The target is a putative Se/S carrier protein-like domain-containing protein from Bacillota, or possibly one domain of it: MGRVYLVFRSTHETLKAESVLAVAGLPCKVVVKPASIRLDCGLAVRTDPGQQDTALAALRQAGLEPRGVFNL

The starting binder is an antibody Fv, made of heavy and light variable domains: VH: QVQLVQSGAEVKKPGSSVKVSCKASGGTFSFYFIHWVRQAPGQGLEWMGGIMPINGETDYNQRFKGRVTITADESTSTAYMELSSLRSEDTAVYYCARHDLGLRGGELFVYWGQGTLVTVSS VL: DIVMTQTPLSLSVTPGQPASISCRSSQSLLLGIIVTFLHWYLQKPGQSPQLLIYFASRRASGVPDRFSGSGSGTDFTLKISRVEAEDVGVYYCMQSLDLPLTFGQGTKLEIK

This is the structural model for those sequences.
């Protein structure tokens, strides 16, 4: 069972995403982005694969589309 | 408990630079964002920028573009704000404030330093 | 930049009476229908600011329940149900939806 990394366009967007998920009661953590993910922002939101669809739905409802979703 | 301790007051001449430090201590070390906010005498609060110390990423208020440099040293848990080309309008108390991402709820600016008065006079 | 406008800019209150401070933002601070990125701070005389209310209505740790926040979108209110002497200082609203982070002008609360 891997981990899901949600990568956003900036640090500020990453923090907003964490706030949305926290208010929605969805477990997540801001982490340093794994080096294998080749995007500009150095941070990611990590969540469980089992909660990926729910987390993405909450983020889309808030208008926060990640640049990428990585299962690692 | 978290404490933010800033460097002491400074008197500077126009055209010079100032570098204010902000050392975080106490509590459990965690992943955090350091912000810098200033307050001119008798005036309100103005956000200058911030840094995520673990990876060095910064955000700046474009009003200070080119004059503000924010850095951090993870090994000493210290953030720095350097303001260059000082003018009399830069006379203010400069605060650091911390958002600890290990805390639930996404609270901003929970911990503040004591402030550093920078006076710019000829 | 999101402009934050506070009213009134000063307020003089008899101890034990309620107080109400308004904050208006130049654009909505509600992200989706879930989170409102509006916060309130108190700066007591000679002190650094301290967080009172975050996400419009949530009290920070250690903040007495006589403080409450309400509102969404662009109109927000901080209420103090019974003002005490320790409540004197300057109250600021702040938005964290967009960079730069911006504060209202401040509302000075004094005791009559």
């Amino acid at each position: 069972m891997g981990r899901v990394y949600l990568v956003f366009r900036s640090t500020h967007e990453t923090l907003k995403a964490e706030s949305v998920l926290a208010v929605a009661g969805l477990p997540c953590k801001v982490v340093v982005k794994p080096a294998s993910i080749r995007l500009d922002c150095g941070l990611a939101v990590r969540t469980d694969p089992g909660q990926q669809d729910t987390a993405l739905a909450a983020l889309r409802q808030a208008g926060l589309e990640p640049r990428g979703v990585f299962n690692l | 408990q978290v404490q933010l301790v800033q460097s002491g007051a400074e008197v500077k001449k126009p055209g010079s630079s100032v570098k204010v430090s902000c050392k975080a201590s106490g509590g459990t070390f965690s992943f955090y964002f350091i912000h810098w906010v200033r307050q001119a005498p008798g005036q309100g609060l103005e956000w200058m920028g911030g840094i995520m110390p673990i990876n060095g990423e910064t955000d700046y208020n474009q009003r200070f573009k080119g004059r503000v440099t924010i850095t951090a040293d993870e090994s000493t848990s210290t953030a720095y704000m350097e303001l260059s080309s000082l003018r009399s309008e830069d006379t203010a108390v400069y605060y650091c404030a911390r958002h600890d991402l290990g805390l639930r709820g996404g609270e901003l600016f929970v911990y503040w330093g004591q402030g550093t008065l920078v006076t710019v006079s000829s | 930049d999101i402009v934050m406008t506070q009213t009134p800019l000063s307020l003089s209150v008899t101890p034990g009476q309620p107080a109400s401070i308004s904050c208006r933002s130049s654009q909505s601070l509600l992200l989706g229908i879930i989170v409102t990125f509006l916060h309130w701070y108190l700066q007591k005389p000679g002190q650094s600011p301290q967080l009172l209310i975050y996400f419009a209505s949530r009290r920070a740790s250690g903040v007495p329940d006589r403080f409450s926040g309400s509102g969404s979108g662009t109109d927000f209110t901080l209420k103090i149900s019974r003002v005490e002497a320790e409540d004197v200082g300057v109250y600021y609203c702040m938005q964290s939806l967009d960079l730069p982070l911006t504060f209202g002008q401040g509302t000075k609360l004094e005791i009559k």

The site takes in a helical stretch from Thr11 to Ala24, another around Gln61 and Ala62, a strand from Lys29 to Val32, and Gly42 and Leu43. The heavy chain starts out over Thr11, Leu15 and the strands, while the light chain lies against the helices. Binder residues carry the prefix H: or L: and are numbered sequentially along each chain; target residues have no prefix. All structures and outcomes here are computed predictions, not measurements. Each design is compared with the parent sequence, the best one so far.

True or false: H:Glu57→Met with L:Phe55→Ser changes predicted binding very little? The glutamate hydrogen-bonds to Thr11 and the Gly42 backbone, and the phenylalanine rests on Ser19 and Val23. False; predicted binding deteriorates sharply. The variant cannot be placed reliably on the target, but giving up both a polar anchor and a ring's packing is a plausible cause.

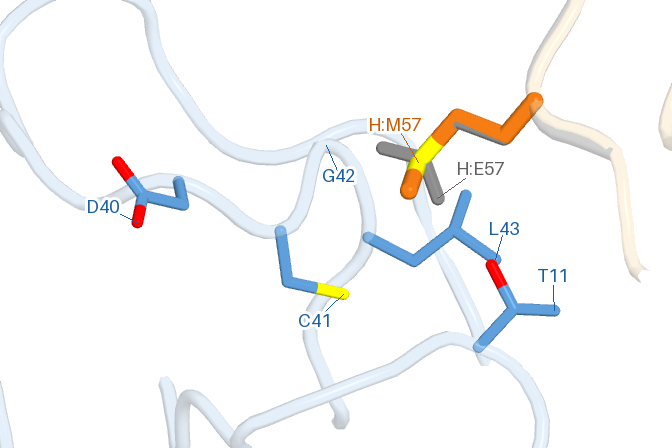
H:Glu57→Met is overlaid on the parent's pose near Thr11, Gly42 and Leu43, with the old side chain gray, the new one orange and target residues blue. Here and below, any dashes link polar atoms that lie close in one sampled model; the text counts only contacts that most of the models share.

Does H:Gly102→Asn with L:Phe37→Trp favour or disfavour modelled binding? The glycine, in CDR-H3, has no stable contact, while the phenylalanine, in CDR-L1, lies against Lys16 and Ser19. The pair is predicted to favour binding, and this becomes the parent sequence. H:Asn102 hydrogen-bonds through its backbone to Glu18, bonds to the Val30 backbone and nestles against Lys29 and Val30. The tryptophan extends to Val20. Either substitution could supply the gain.

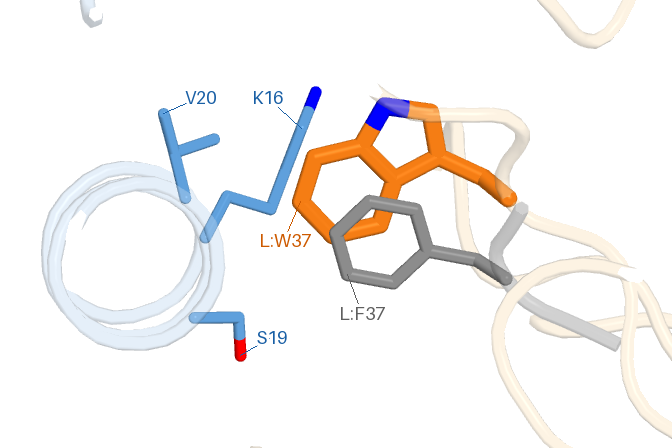
L:Phe37→Trp is shown with Lys16, Ser19 and Val20.

Does L:Gly32→Leu with L:Arg58→Val leave predicted binding intact? The glycine grazes Gln61, Ala62 and Gly63, and the arginine leans on Val23. No, binding is predicted to be badly impaired, and no trustworthy pose emerges. Leucine may crowd the helix end, or valine may be too short to reach Val23.

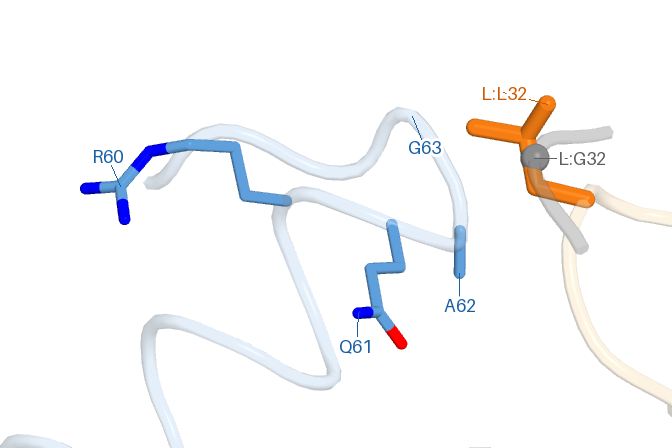
L:Gly32→Leu is shown with Gln61, Ala62 and Gly63.

Would H:Asn55→Leu with H:Asn102→Tyr be expected to hurt binding? H:Asn55 sits against Leu43, and H:Asn102 engages Glu18, Lys29 and Val30. Yes, it's predicted to hurt a lot. The leucine reaches Val32, Gly42 and Leu43, but the tyrosine only rests against Glu18, without asparagine's hydrogen bonds. H:Ile54 also loses Val32. The added nonpolar contact apparently cannot make up for these losses.

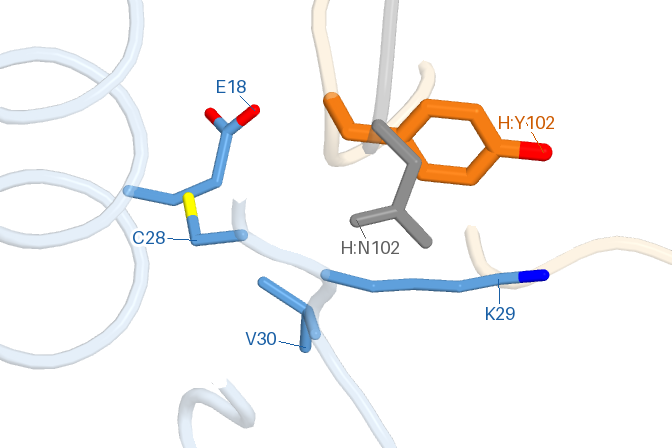
H:Asn102→Tyr is shown with Glu18, Lys29 and Val30.

True or false: H:Asn102→Tyr with L:Trp37→Phe makes little difference to computed binding? The asparagine bridges Glu18 and the strand, while the tryptophan covers Lys16, Ser19 and Val20. False; computed binding weakens. The tyrosine finds no lasting contact, neighbouring H:Leu101 loses Leu15 and Val30, and the phenylalanine falls short of Val20. A bulky ring at H:102 may unsettle the loop.

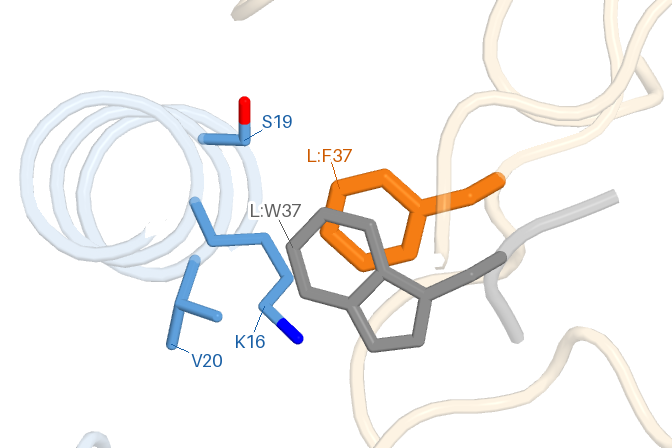
L:Trp37→Phe is shown with Lys16, Ser19 and Val20.

Is H:Asp59→Lys with L:Leu101→Tyr predicted to favour or disfavour binding? Both original residues brush His12, and the aspartate also skims Thr11. The pair strongly disfavours modelled binding. With no dependable pose, contacts cannot explain why, though reversed charge or extra bulk beside His12 could be responsible.

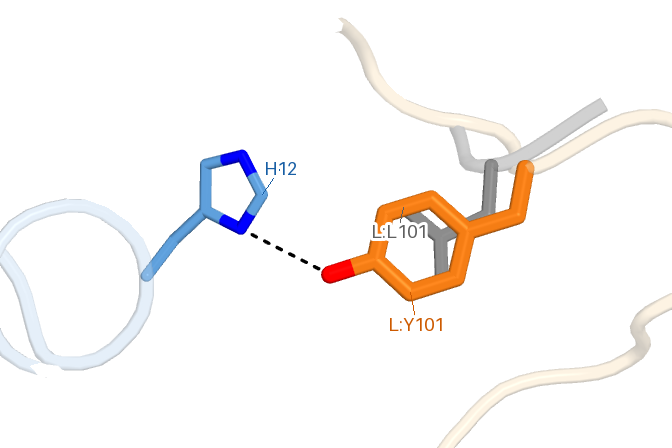
L:Leu101→Tyr is shown with His12.

Does modelled binding survive L:Gly32→Ala with L:Leu99→Tyr intact? The glycine lies at the edge of Gln61, Ala62 and Gly63, and the leucine meets His12. No, it is predicted to be impaired. Alanine presses on Gln61 and Ala62, and tyrosine keeps the His12 contact. However, L:Ile33 loses its hold on Gln61, and H:Glu57 its bond to Gly42. Even a methyl group at L:32 may displace the loop, though the tyrosine could also contribute.

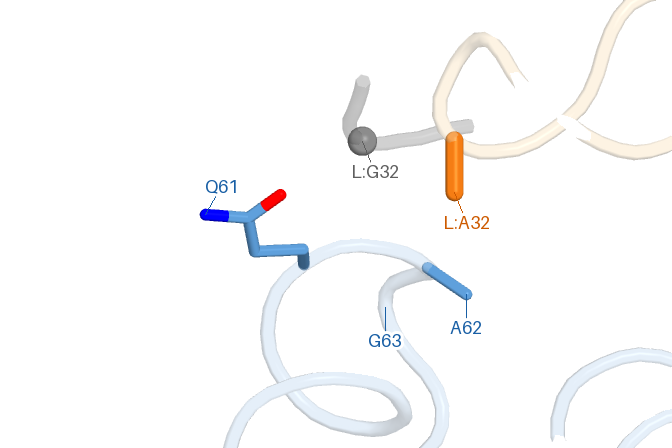
L:Gly32→Ala is shown with Gln61, Ala62 and Gly63.

Would L:Ile33→Asn with L:Trp37→Phe hurt the predicted grip? The isoleucine lies against Gln61, their backbones hydrogen-bonded, and the tryptophan spans Lys16, Ser19 and Val20. No, it is expected to help greatly, and this becomes the parent sequence, retaining H:Asn102. L:Asn33 only grazes Gln61, and the phenylalanine keeps Lys16 and Ser19. Nearby, the L:Gly32 backbone now bonds to Gln61, and L:Leu31 meets Leu64. CDR-L1 may sit better as a whole, although neither substitution can be credited alone.

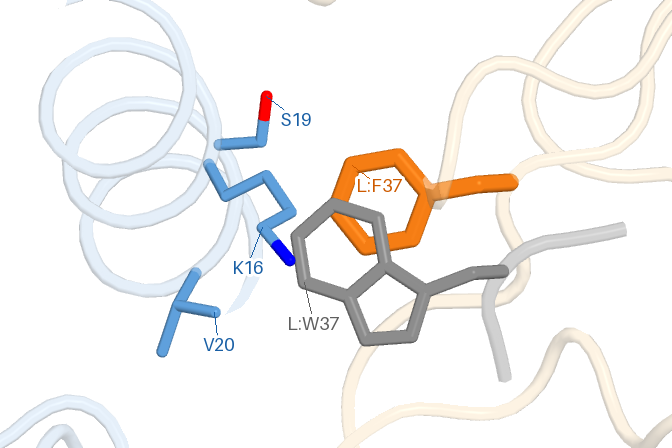
L:Trp37→Phe is shown beside Lys16, Ser19 and Val20.

True or false: H:Met52→Asn with L:Leu31→Phe hardly alters predicted binding? The methionine touches Leu43, and the leucine touches Ala62 and Leu64. False; predicted binding falls steeply. The asparagine scarcely reaches Leu43. The phenylalanine meets Lys16, Val20 and Leu64, and L:Gly32 loses its bond to Gln61. Lost hydrophobic packing and a shifted CDR-L1 are both plausible costs.

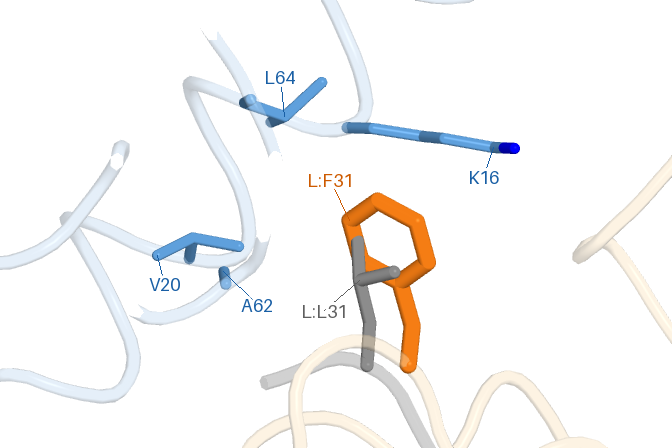
L:Leu31→Phe is shown with Lys16, Val20, Ala62 and Leu64.

Does L:Asn33→Thr with L:Phe37→Tyr work for or against modelled binding? The asparagine skims Gln61, and the ring rests on Lys16 and Ser19. It is predicted to work heavily against it. Threonine hydrogen-bonds to Gln61 and tyrosine to the Lys16 backbone, while the L:Gly32 bond to Gln61 disappears. Polar groups must shed water to enter an interface, and these new bonds may not repay that cost.

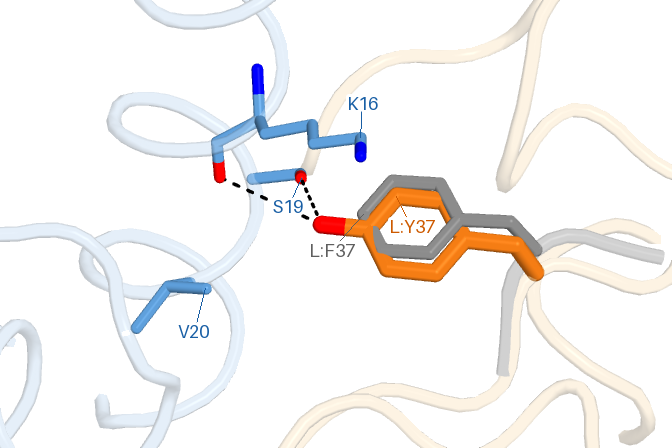
L:Phe37→Tyr is shown with Lys16, Ser19 and Val20.

Does H:Phe31→Val with H:Glu57→Tyr leave computed binding intact? The phenylalanine covers Val31 and Val32, and the glutamate bonds to Thr11 and Gly42. No, computed binding suffers. Valine makes no steady contact, probably being too short, and tyrosine leans on Thr11 without replacing the hydrogen bonds.

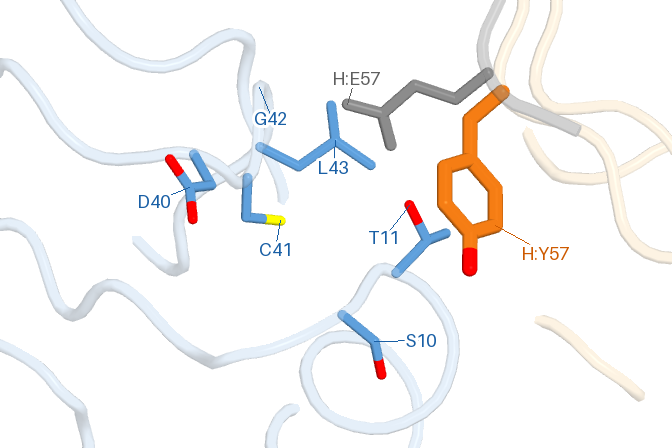
H:Glu57→Tyr is shown with Thr11, Gly42 and Leu43.

Would H:Asn102→Ile with L:Arg58→Ile be expected to loosen the binder's hold? The asparagine engages Glu18, Lys29 and Val30, while the arginine now only brushes Val23. Yes, a weaker hold is predicted. Neither isoleucine keeps a stable contact. Since an isoleucine side chain cannot hydrogen-bond, losing the link to the Val30 backbone is a likely cause.

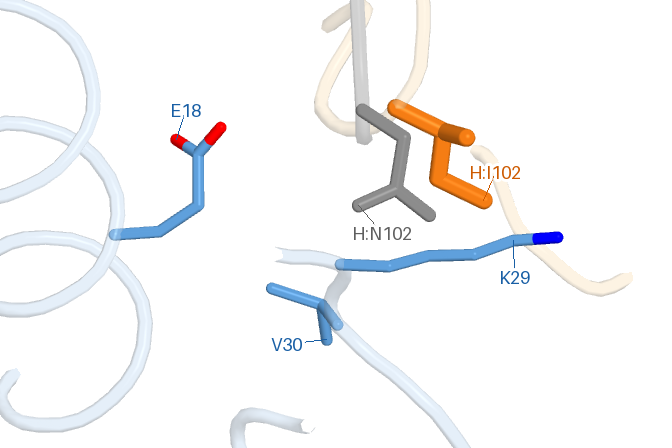
H:Asn102→Ile is shown with Glu18, Lys29 and Val30.

True or false: L:Asp98→Glu with L:Leu101→Phe changes predicted binding very little? In CDR-L3, the aspartate forms a salt bridge with Lys16, and the leucine just reaches His12. True; the prediction is about the same, and the parent sequence stays. Glutamate drops the salt bridge and merely grazes His12, while phenylalanine settles against that histidine. The loss and gain may cancel, or both may be minor.

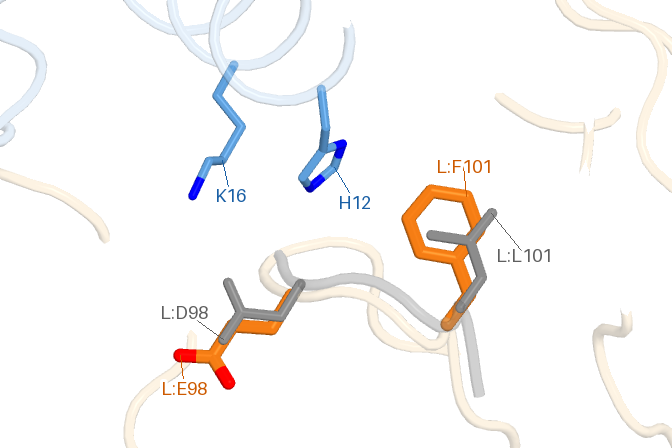
L:Asp98→Glu and L:Leu101→Phe are shown with His12 and Lys16.

Does H:Asn55→Tyr with L:Leu99→Tyr favour or disfavour computed binding? The asparagine lightly contacts Gly42 and Leu43, and the leucine sits on His12. The pair is predicted to disfavour it. H:Tyr55 lies against Gly42 and L:Tyr99 against His12, but H:Leu101 loses Leu15 and L:Leu31 loses Leu64. Accommodating the rings may disturb packing elsewhere.

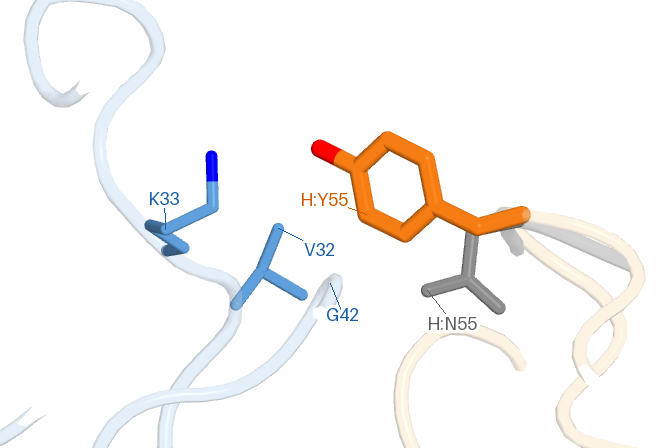
H:Asn55→Tyr is shown with Val32, Lys33 and Gly42, with the parent overlaid on the variant's pose.

Does H:Phe31→Leu with H:Phe33→Leu leave predicted binding intact? In CDR-H1, the first ring contacts Val31 and Val32, and the second Thr11 and Leu15. Yes, and predicted binding improves, making this the parent sequence. H:Leu31 rests on Val30 and Val31, and H:Leu33 keeps Leu15. Leucines may fit this aliphatic surface more comfortably, but the contacts alone do not explain the gain.

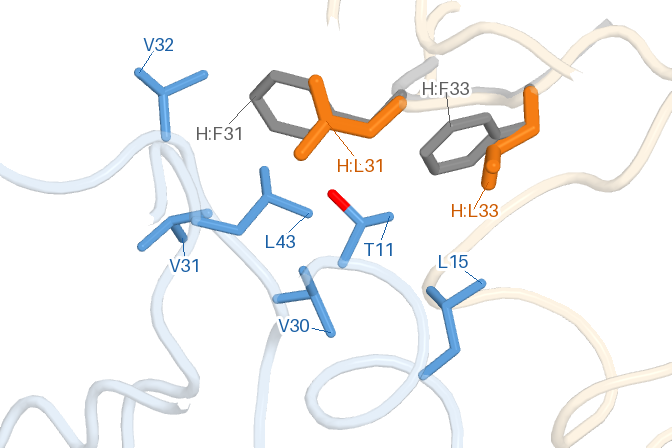
H:Phe31→Leu and H:Phe33→Leu are shown with Thr11, Leu15, Val30, Val31 and Val32.

Would H:Ile54→Met with L:Gly32→His hurt modelled binding? The isoleucine sits against Val32, and the glycine's backbone bonds to Gln61. Yes, it's predicted to hurt severely. Methionine hardly reaches Val32. Histidine presses on Gln61 and Ala62 without the hydrogen bond, and L:Ile34 trades Val23 and Ala58 for Ala62. This suggests a displaced CDR-L1 as well as looser packing on the strand.

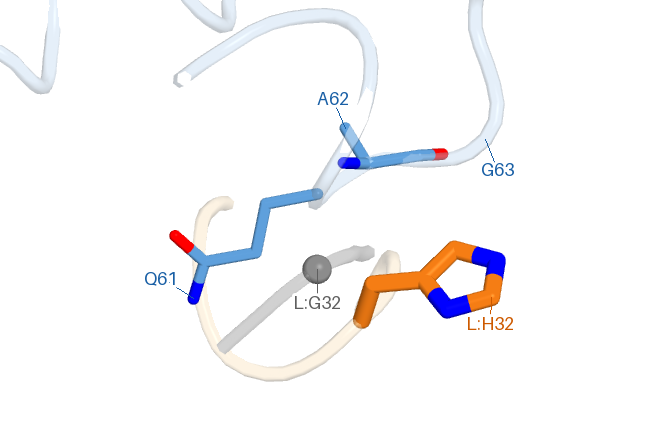
L:Gly32→His is shown with Gln61, Ala62 and Gly63.

The best design overall carries H:Phe31→Leu, H:Phe33→Leu, H:Gly102→Asn and L:Ile33→Asn. Its interface is modelled with confidence, and it is predicted to bind far better than the start: VH: QVQLVQSGAEVKKPGSSVKVSCKASGGTFSLYLIHWVRQAPGQGLEWMGGIMPINGETDYNQRFKGRVTITADESTSTAYMELSSLRSEDTAVYYCARHDLNLRGGELFVYWGQGTLVTVSS VL: DIVMTQTPLSLSVTPGQPASISCRSSQSLLLGNIVTFLHWYLQKPGQSPQLLIYFASRRASGVPDRFSGSGSGTDFTLKISRVEAEDVGVYYCMQSLDLPLTFGQGTKLEIK

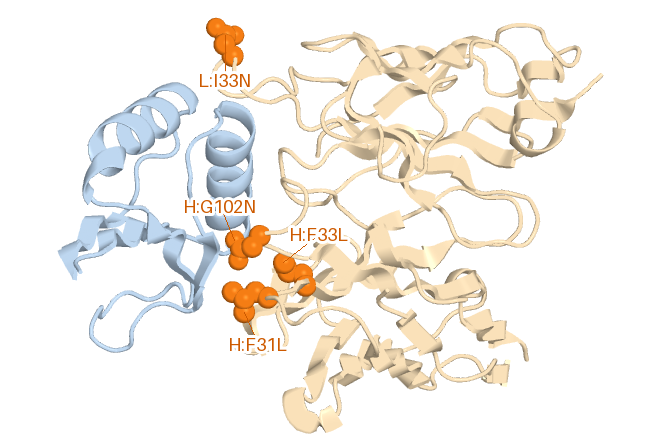
The final complex is shown with the target pale blue, the binder pale orange and the side chains that differ from the start as orange spheres.

What does this target want from a binder? Because substitutions come in pairs, preferences at single positions are inferences. On the heavy chain, the predictions favour medium-sized hydrophobic residues over Leu15, Val30 to Val32 and Leu43: leucines at H:31, H:33 and H:101, alongside H:Met52 and H:Ile54. Where target backbone is available, they favour polar partners, with H:Glu57 linking Thr11 and Gly42, and H:Asn102 linking Glu18 and Val30.

On the light chain, the predictions favour glycine at L:32, its backbone bonded to Gln61, and asparagine beside it at L:33. L:Leu31, L:Ile34, L:Val35, L:Phe37 and L:Phe55 provide nonpolar cover along the helices. CDR-L3 holds His12 and Lys16 through backbone hydrogen bonds, with L:Leu99 against His12, while the L:Asp98 salt bridge appears dispensable, at least with phenylalanine at L:101.

The predictions argue against a side chain at L:32, tyrosine at L:99, and replacing H:Glu57 or H:Asn102 with aromatic or nonpolar residues. Above all, they discourage adding a contact at the expense of those the surrounding loop already makes.